Designing an antibody Fv against a DUF2007 domain protein

A single helical leucine, with four of the antibody's aromatic rings gathered around it, marked this site on the DUF2007 domain-containing protein of a Flavobacteriales bacterium. Every structure and binding verdict here was predicted, and none was measured.

Target sequence: MTNNWIKVYTSTEPYKIELLKGFLLKHNIKAISINKKDSSYLVFGDIELFVTSKDVLHAKNLINKQEDEQDA

Starting antibody: VH: EVQLVQSGGGLVKPGGSLRLSCAASGITFSSSFMSWVRQAPGKGLEWVSVIYNKSFINYADSVKGRFTISRDNSKNTLYLQMNSLRAEDTAVYYCARIPPGGDTSFYFEYWGQGTLVTVSS VL: DIQMTQSPSSLSASVGDRVTITCRASQSTSTYLNWYQQKPGKAPKLLIYAASTLQSGVPSRFSGSGSETEFTLTISSLHPDDFATYYCQQRDLVFIYTFGQGTKVEIK

In silico complex, binder last:
Amino acid sequence: MTNNWIKVYTSTEPYKIELLKGFLLKHNIKAISINKKDSSYLVFGDIELFVTSKDVLHAKNLINKQEDEQDA
Amino acid sequence: EVQLVQSGGGLVKPGGSLRLSCAASGITFSSSFMSWVRQAPGKGLEWVSVIYNKSFINYADSVKGRFTISRDNSKNTLYLQMNSLRAEDTAVYYCARIPPGGDTSFYFEYWGQGTLVTVSS
Amino acid sequence: DIQMTQSPSSLSASVGDRVTITCRASQSTSTYLNWYQQKPGKAPKLLIYAASTLQSGVPSRFSGSGSETEFTLTISSLHPDDFATYYCQQRDLVFIYTFGQGTKVEIK
């Protein structure tokens, strides 16, 4: 069964994307990022973070945990 | 003016404990990665730990299970609780700030003055 | 873990000499390498980040280059103030940090 890449997060801040990629990898979730700014258009796009379909629920839970603790 | 002011060092016997503090001013503390880096006498720099928040913490293998990094954002203060201290933990300990921002090299921008910890019988 | 090896471990040079310090990573990563200067009894000071970007206030005689596994710090014309130990530093994808062992630069 082929796993599809599913968007789980977006940000205009590269450091936030890199932080989340590292955090997800610590939990054995491989993530990739796509920077819309590199698409031959003007630099207006976000950086989008993707995981495979098997990891979507776990990744979203981990990302929400990071945001909740940041707000605490 | 950015300042990282450290305290809590001293002499302790093997097996003992110390808590280091690093009080920050002039930065947005709550959004910063914070780190501890140590340097044994006459030796190079050795990374010890980094914290972003309670669920994003890393340690060097040499200190895992013995050291605990923490932060109190309401006091702009970083801590290192050091337990089960060994002679090889003797070093000057620096706290360092990693700026939040668009740069992905996550460099140590500002450093505290250093605190000496001596572990000796 | 990424291991960082600096070369040379120490050197002696005269004022005005060009000095080059090499840092080699044990594996290539998508992260960039940073350089620090440390003088005796002082905290380290950031010189260069992201392999080649000079930190504010750092003299232009310092420069950095390299990518993937091999990086260099160059001092184009050595000054007496440059007597110090230099460290490279990188992190892996999960934010484990590693410093090189250091390069001590002594002025003849």

Residues were numbered sequentially along each chain. The leucine was target L19, and the rings belonged to heavy-chain F33, Y52 and F56 and light-chain F95. Each design was built on the best so far, the incumbent, and compared with it.

Design 1. Heavy-chain F33I + light-chain F95D was predicted to bind far more weakly. Both phenylalanines had rested on target L19, and without them no reliable pose emerged. Placing a carboxylate beside target E18 was plausibly costly, though the replacements were not separated.

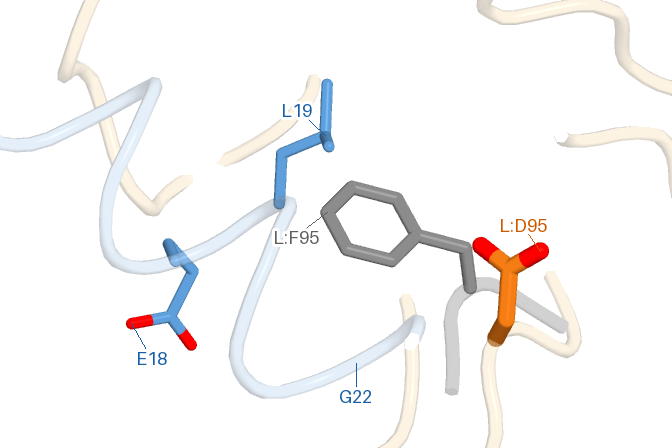
Light-chain F95D is overlaid on the earlier pose, with the old side chain gray, the new one orange and target E18, L19 and G22 blue. Only one of the repeated predictions is pictured each time, with dashes for its possible hydrogen bonds; the text follows the consensus of the predictions, so the two can differ.

Design 2. Heavy-chain Y52Q + light-chain L93S was expected to reduce affinity sharply. The tyrosine had covered target L19 and hydrogen-bonded to K16 and Q70, while the leucine had met target L25. The variant could not be placed confidently, perhaps because both replacements gave up nonpolar surface.

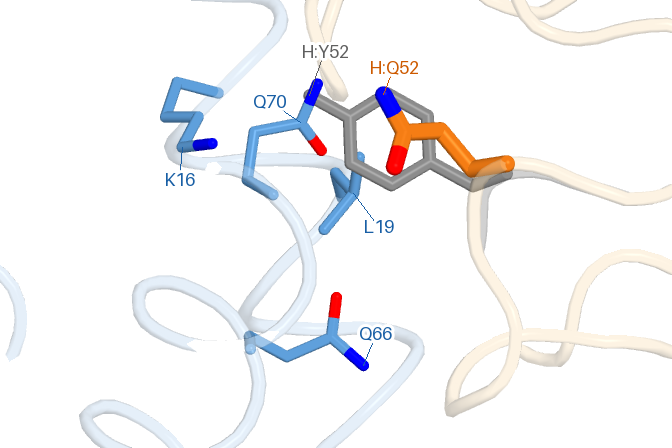
Heavy-chain Y52Q is superimposed near target K16, L19 and Q70.

Design 3. Much weaker binding was predicted for heavy-chain G101L + light-chain R91N. The glycine had only grazed target Y15, whereas the arginine had formed a salt bridge with target E18. With no dependable pose, crowding by leucine could not be distinguished from the loss of charge.

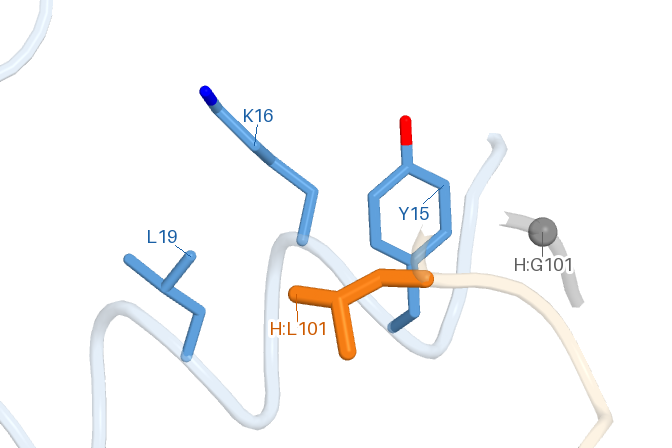
Heavy-chain G101L is overlaid beside target Y15, K16 and L19.

Design 4. Heavy-chain Y52M + N58W was expected to hurt greatly. Methionine lacked the tyrosine's hydroxyl, and bulky tryptophan displaced an asparagine that had hydrogen-bonded to target K26. Either might have explained why no convincing complex was found.

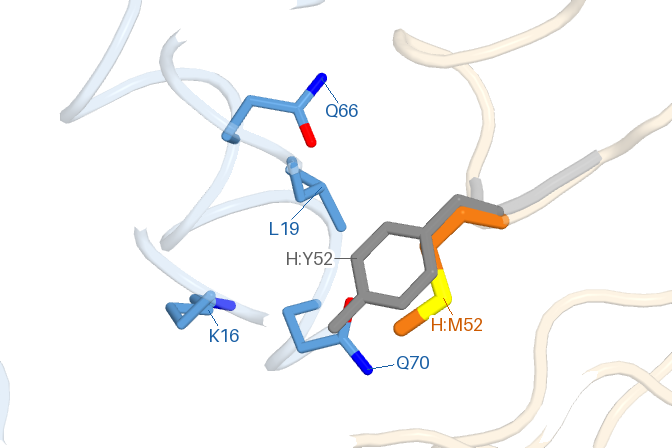
Heavy-chain Y52M is superimposed among target K16, L19 and Q70.

Design 5. With heavy-chain F33Y + G101A, the antibody was predicted to bind more weakly. The additions were just a hydroxyl on the ring touching target L19 and a methyl near target Y15, yet the pose became uncertain. Space may have been tight, or the loop may have needed glycine's flexibility.

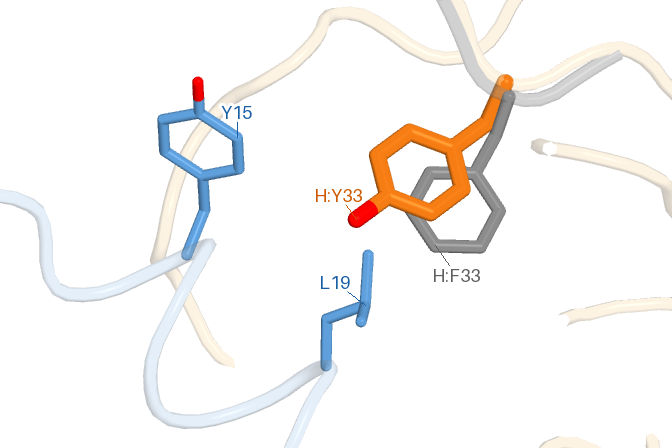
Heavy-chain F33Y is overlaid next to target Y15 and L19.

Design 6. Heavy-chain K54N + P100Y was expected to reduce affinity substantially. The lysine had merely brushed target E69, but the proline had sat against target Y15. No trustworthy pose remained. Exchanging a compact, rigid residue for a large aromatic seemed the likelier cause, although it was not tested alone.

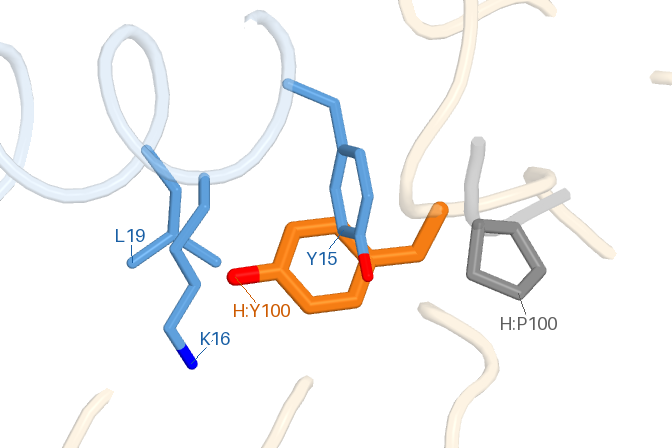
Heavy-chain P100Y is superimposed beside target Y15, K16 and L19.

Design 7. Heavy-chain G102D was expected to help, and it became the incumbent. Glycine had lightly touched target P14 and Y15, and aspartate only skimmed P14. These contacts did not explain the gain, which might have reflected a steadier loop.

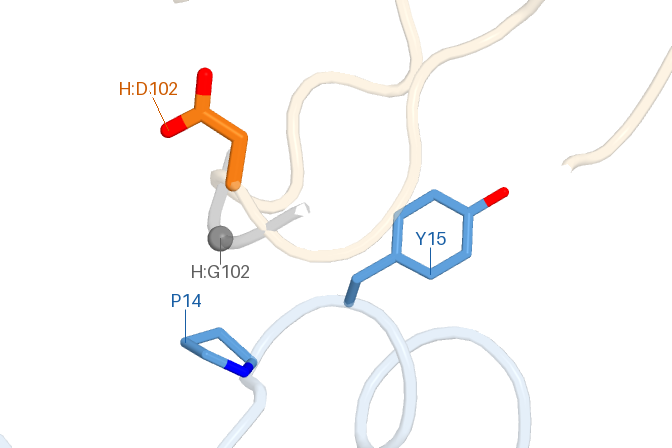
Heavy-chain G102D appears with target P14 and Y15.

Design 8. Heavy-chain Y52K was predicted to bind far more weakly. In the incumbent, the tyrosine had lain against target L19 and Q70 and hydrogen-bonded to the latter, while lysine yielded no reliable pose. This lone replacement suggested that the site favored a flat ring with a polar tip, consistent with the glutamine and methionine designs.

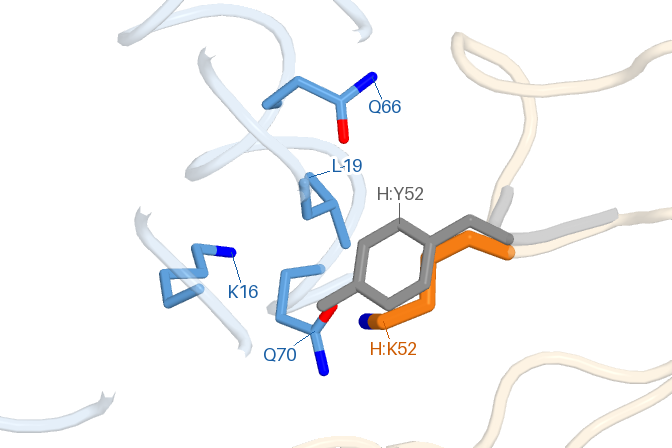
Heavy-chain Y52K is overlaid near target K16, L19 and Q70.

Design 9. Heavy-chain F106D was expected to hurt severely. The ring had leaned on target Y15 and E18, and the variant's placement was unresolved. Aspartate probably sacrificed that packing while bringing negative charge toward the glutamate.

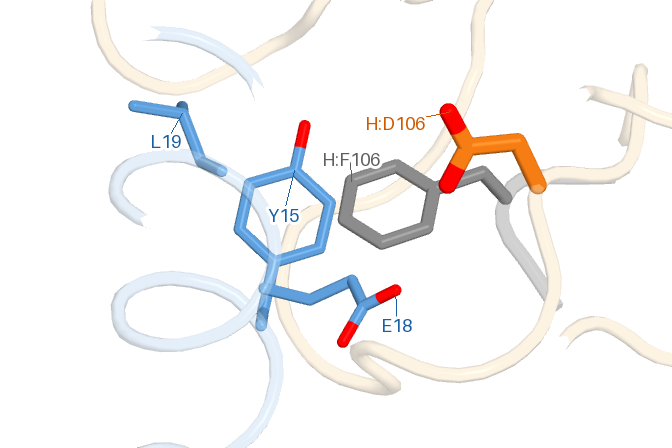
Heavy-chain F106D is superimposed beside target Y15, E18 and L19.

Design 10. Tighter binding was predicted for heavy-chain S30R + T104G, and both were carried forward. Arginine kept serine's backbone hydrogen bond to target Q70 and added one to that residue's backbone. Glycine gave up threonine's steady contact with target P14 and E18. The gain could have come from the extra bond, a more relaxed loop, or both.

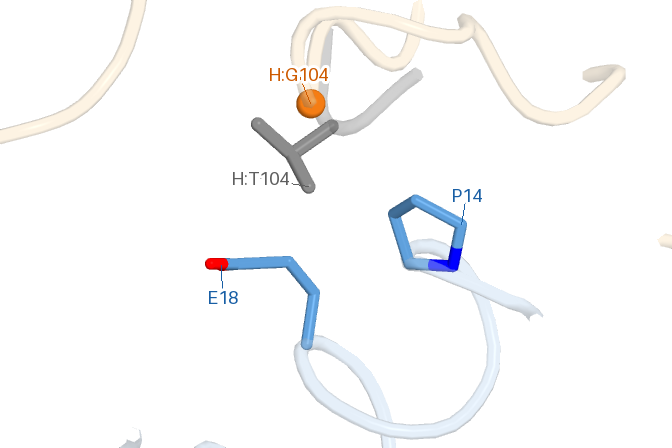
Heavy-chain T104G is shown with target P14 and E18.

Design 11. Heavy-chain K54R + S55I was expected to enhance affinity, and this pair joined the incumbent. Where lysine had simply rested on target E69, arginine also formed a salt bridge. Isoleucine lost serine's hydrogen bonds to E69 but extended its packing from target F23 and K65 to Q66 and E69. Charge pairing and broader nonpolar contact were both plausible contributors.

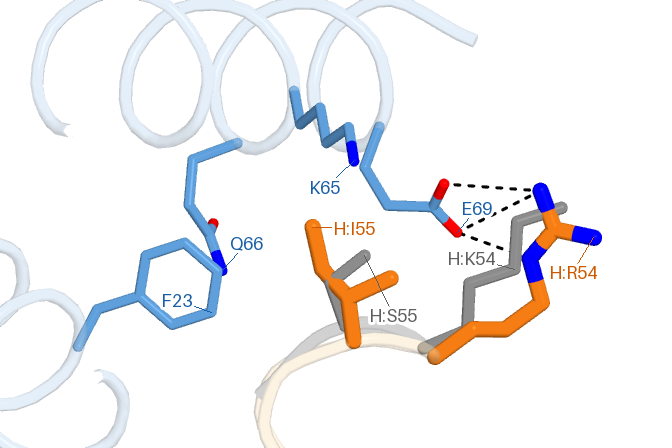
Heavy-chain K54R + S55I appears with target F23, K65, Q66 and E69.

Design 12. Heavy-chain R30Y + F56I was expected to hurt. Tyrosine preserved the backbone hydrogen bond to target Q70. Phenylalanine had spanned target L19, G22, F23 and K26, but isoleucine reached only F23 and Q66, and heavy-chain I55 lost target K65. New contacts elsewhere, with target P14, Y15 and Q66, apparently did not compensate.

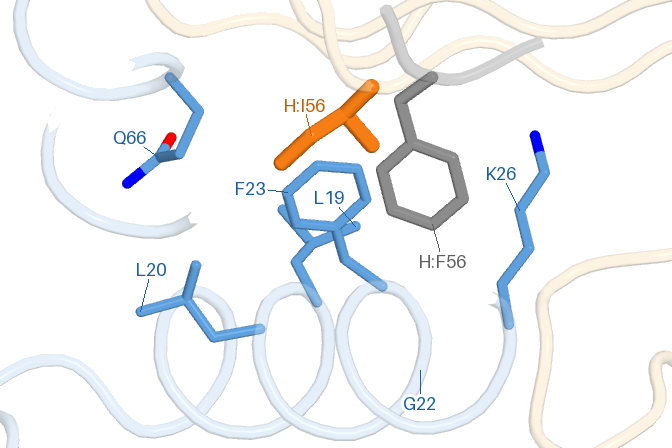
Heavy-chain F56I is shown among target L19, G22, F23, K26 and Q66.

Design 13. For heavy-chain R30W + light-chain L93Y, the prediction was weaker binding. Tryptophan retained the backbone hydrogen bond to target Q70, tyrosine still touched target L25, and heavy-chain Y52 even gained a hydrogen bond to Q70. The contacts left this decline unexplained.

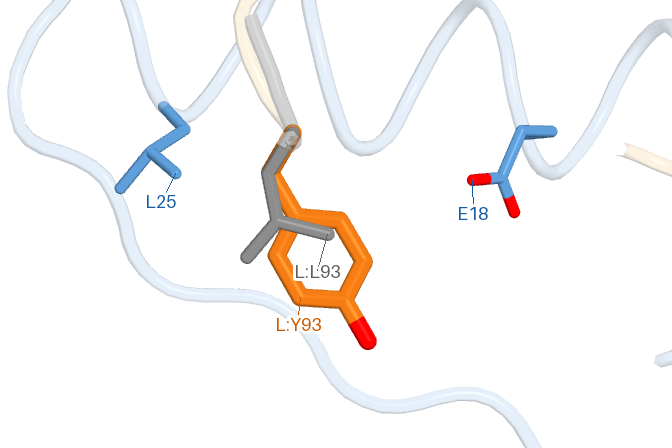
Light-chain L93Y appears beside target E18 and L25.

Design 14. Heavy-chain F56Y + light-chain R91K was predicted to leave binding about unchanged, so the incumbent stayed. Tyrosine kept contact with target L19 and F23 and hydrogen-bonded to their backbones, while trading G22 and K26 for Q66. Lysine lost arginine's salt bridge to target E18, and heavy-chain N53 lost its hydrogen bond to target Q70. Gains and losses may have cancelled.

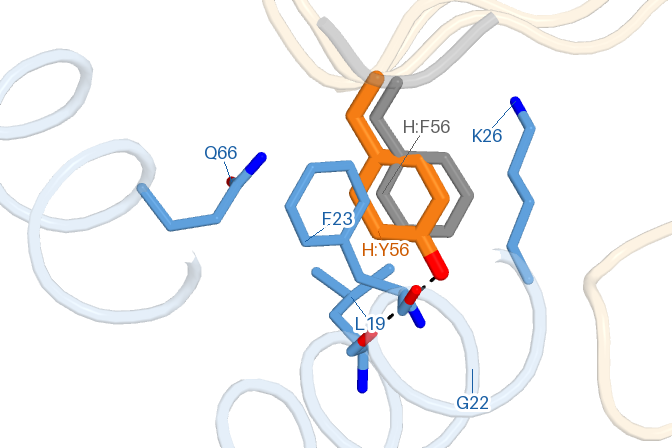
Heavy-chain F56Y is shown with target L19, G22, F23, K26 and Q66.

Design 15. Heavy-chain G104L + light-chain F95L was expected to reduce affinity. The heavy-chain leucine settled on target P14 and E18, which glycine had scarcely reached, but the light-chain leucine held none of the ring's contacts with target E18, L19 and G22. Elsewhere, target P14 and Y15 gained contacts, and heavy-chain N53 lost its bond to target Q70. The missing ring was a plausible cause, though bulk in the heavy-chain loop could also have mattered.

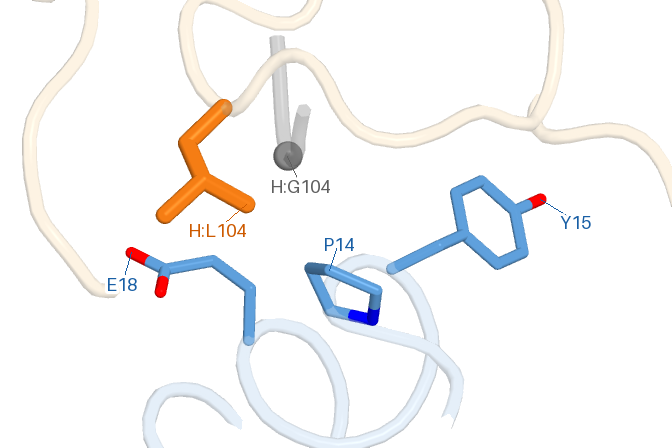
Heavy-chain G104L appears near target P14, Y15 and E18.

The overall best was design 11, carrying heavy-chain S30R + K54R + S55I + G102D + T104G and an unchanged light chain. It was predicted to bind far more tightly than the starting antibody, with moderate confidence in the modelled interface.

Final antibody: VH: EVQLVQSGGGLVKPGGSLRLSCAASGITFRSSFMSWVRQAPGKGLEWVSVIYNRIFINYADSVKGRFTISRDNSKNTLYLQMNSLRAEDTAVYYCARIPPGDDGSFYFEYWGQGTLVTVSS VL: DIQMTQSPSSLSASVGDRVTITCRASQSTSTYLNWYQQKPGKAPKLLIYAASTLQSGVPSRFSGSGSETEFTLTISSLHPDDFATYYCQQRDLVFIYTFGQGTKVEIK

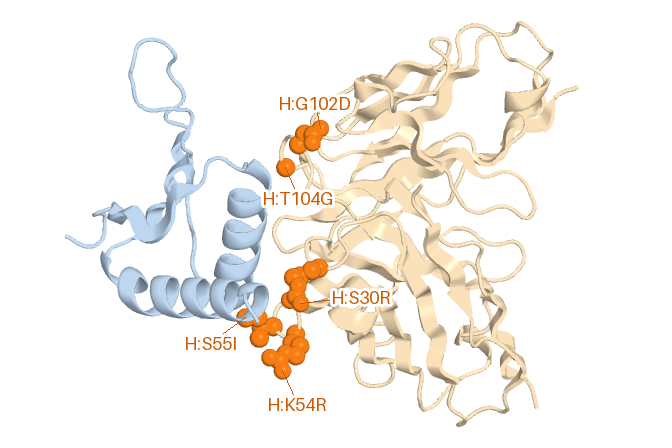
The whole final complex is shown with the target pale blue, the antibody pale orange and the side chains that differ from the start as orange spheres.

What, then, did this target want? The predictions favored an aromatic core: heavy-chain F33, Y52 and F56 and light-chain F95 around target L19, with heavy-chain F106 and compact P100 against target Y15. The evidence was cleanest for heavy-chain Y52 and F106, each replaced alone. Tyrosine appeared tolerable at heavy-chain position 56, within a paired change.

Around that core, the favored design offered complementary partners. Heavy-chain R54 and light-chain R91 paired with target E69 and E18, respectively, heavy-chain N53 and N58 supplied hydrogen bonds, and nonpolar heavy-chain I55 covered target F23. The predictions also favored heavy-chain D102 and, as a pair, heavy-chain R30 and G104.

They argued against exchanging core rings for aliphatic, polar or charged side chains, notably aspartate near target E18. More tentatively, because those replacements came in pairs, they disfavored extra bulk at heavy-chain positions 58, 100, 101 and 104, and aromatic rings at heavy-chain position 30 or light-chain position 93.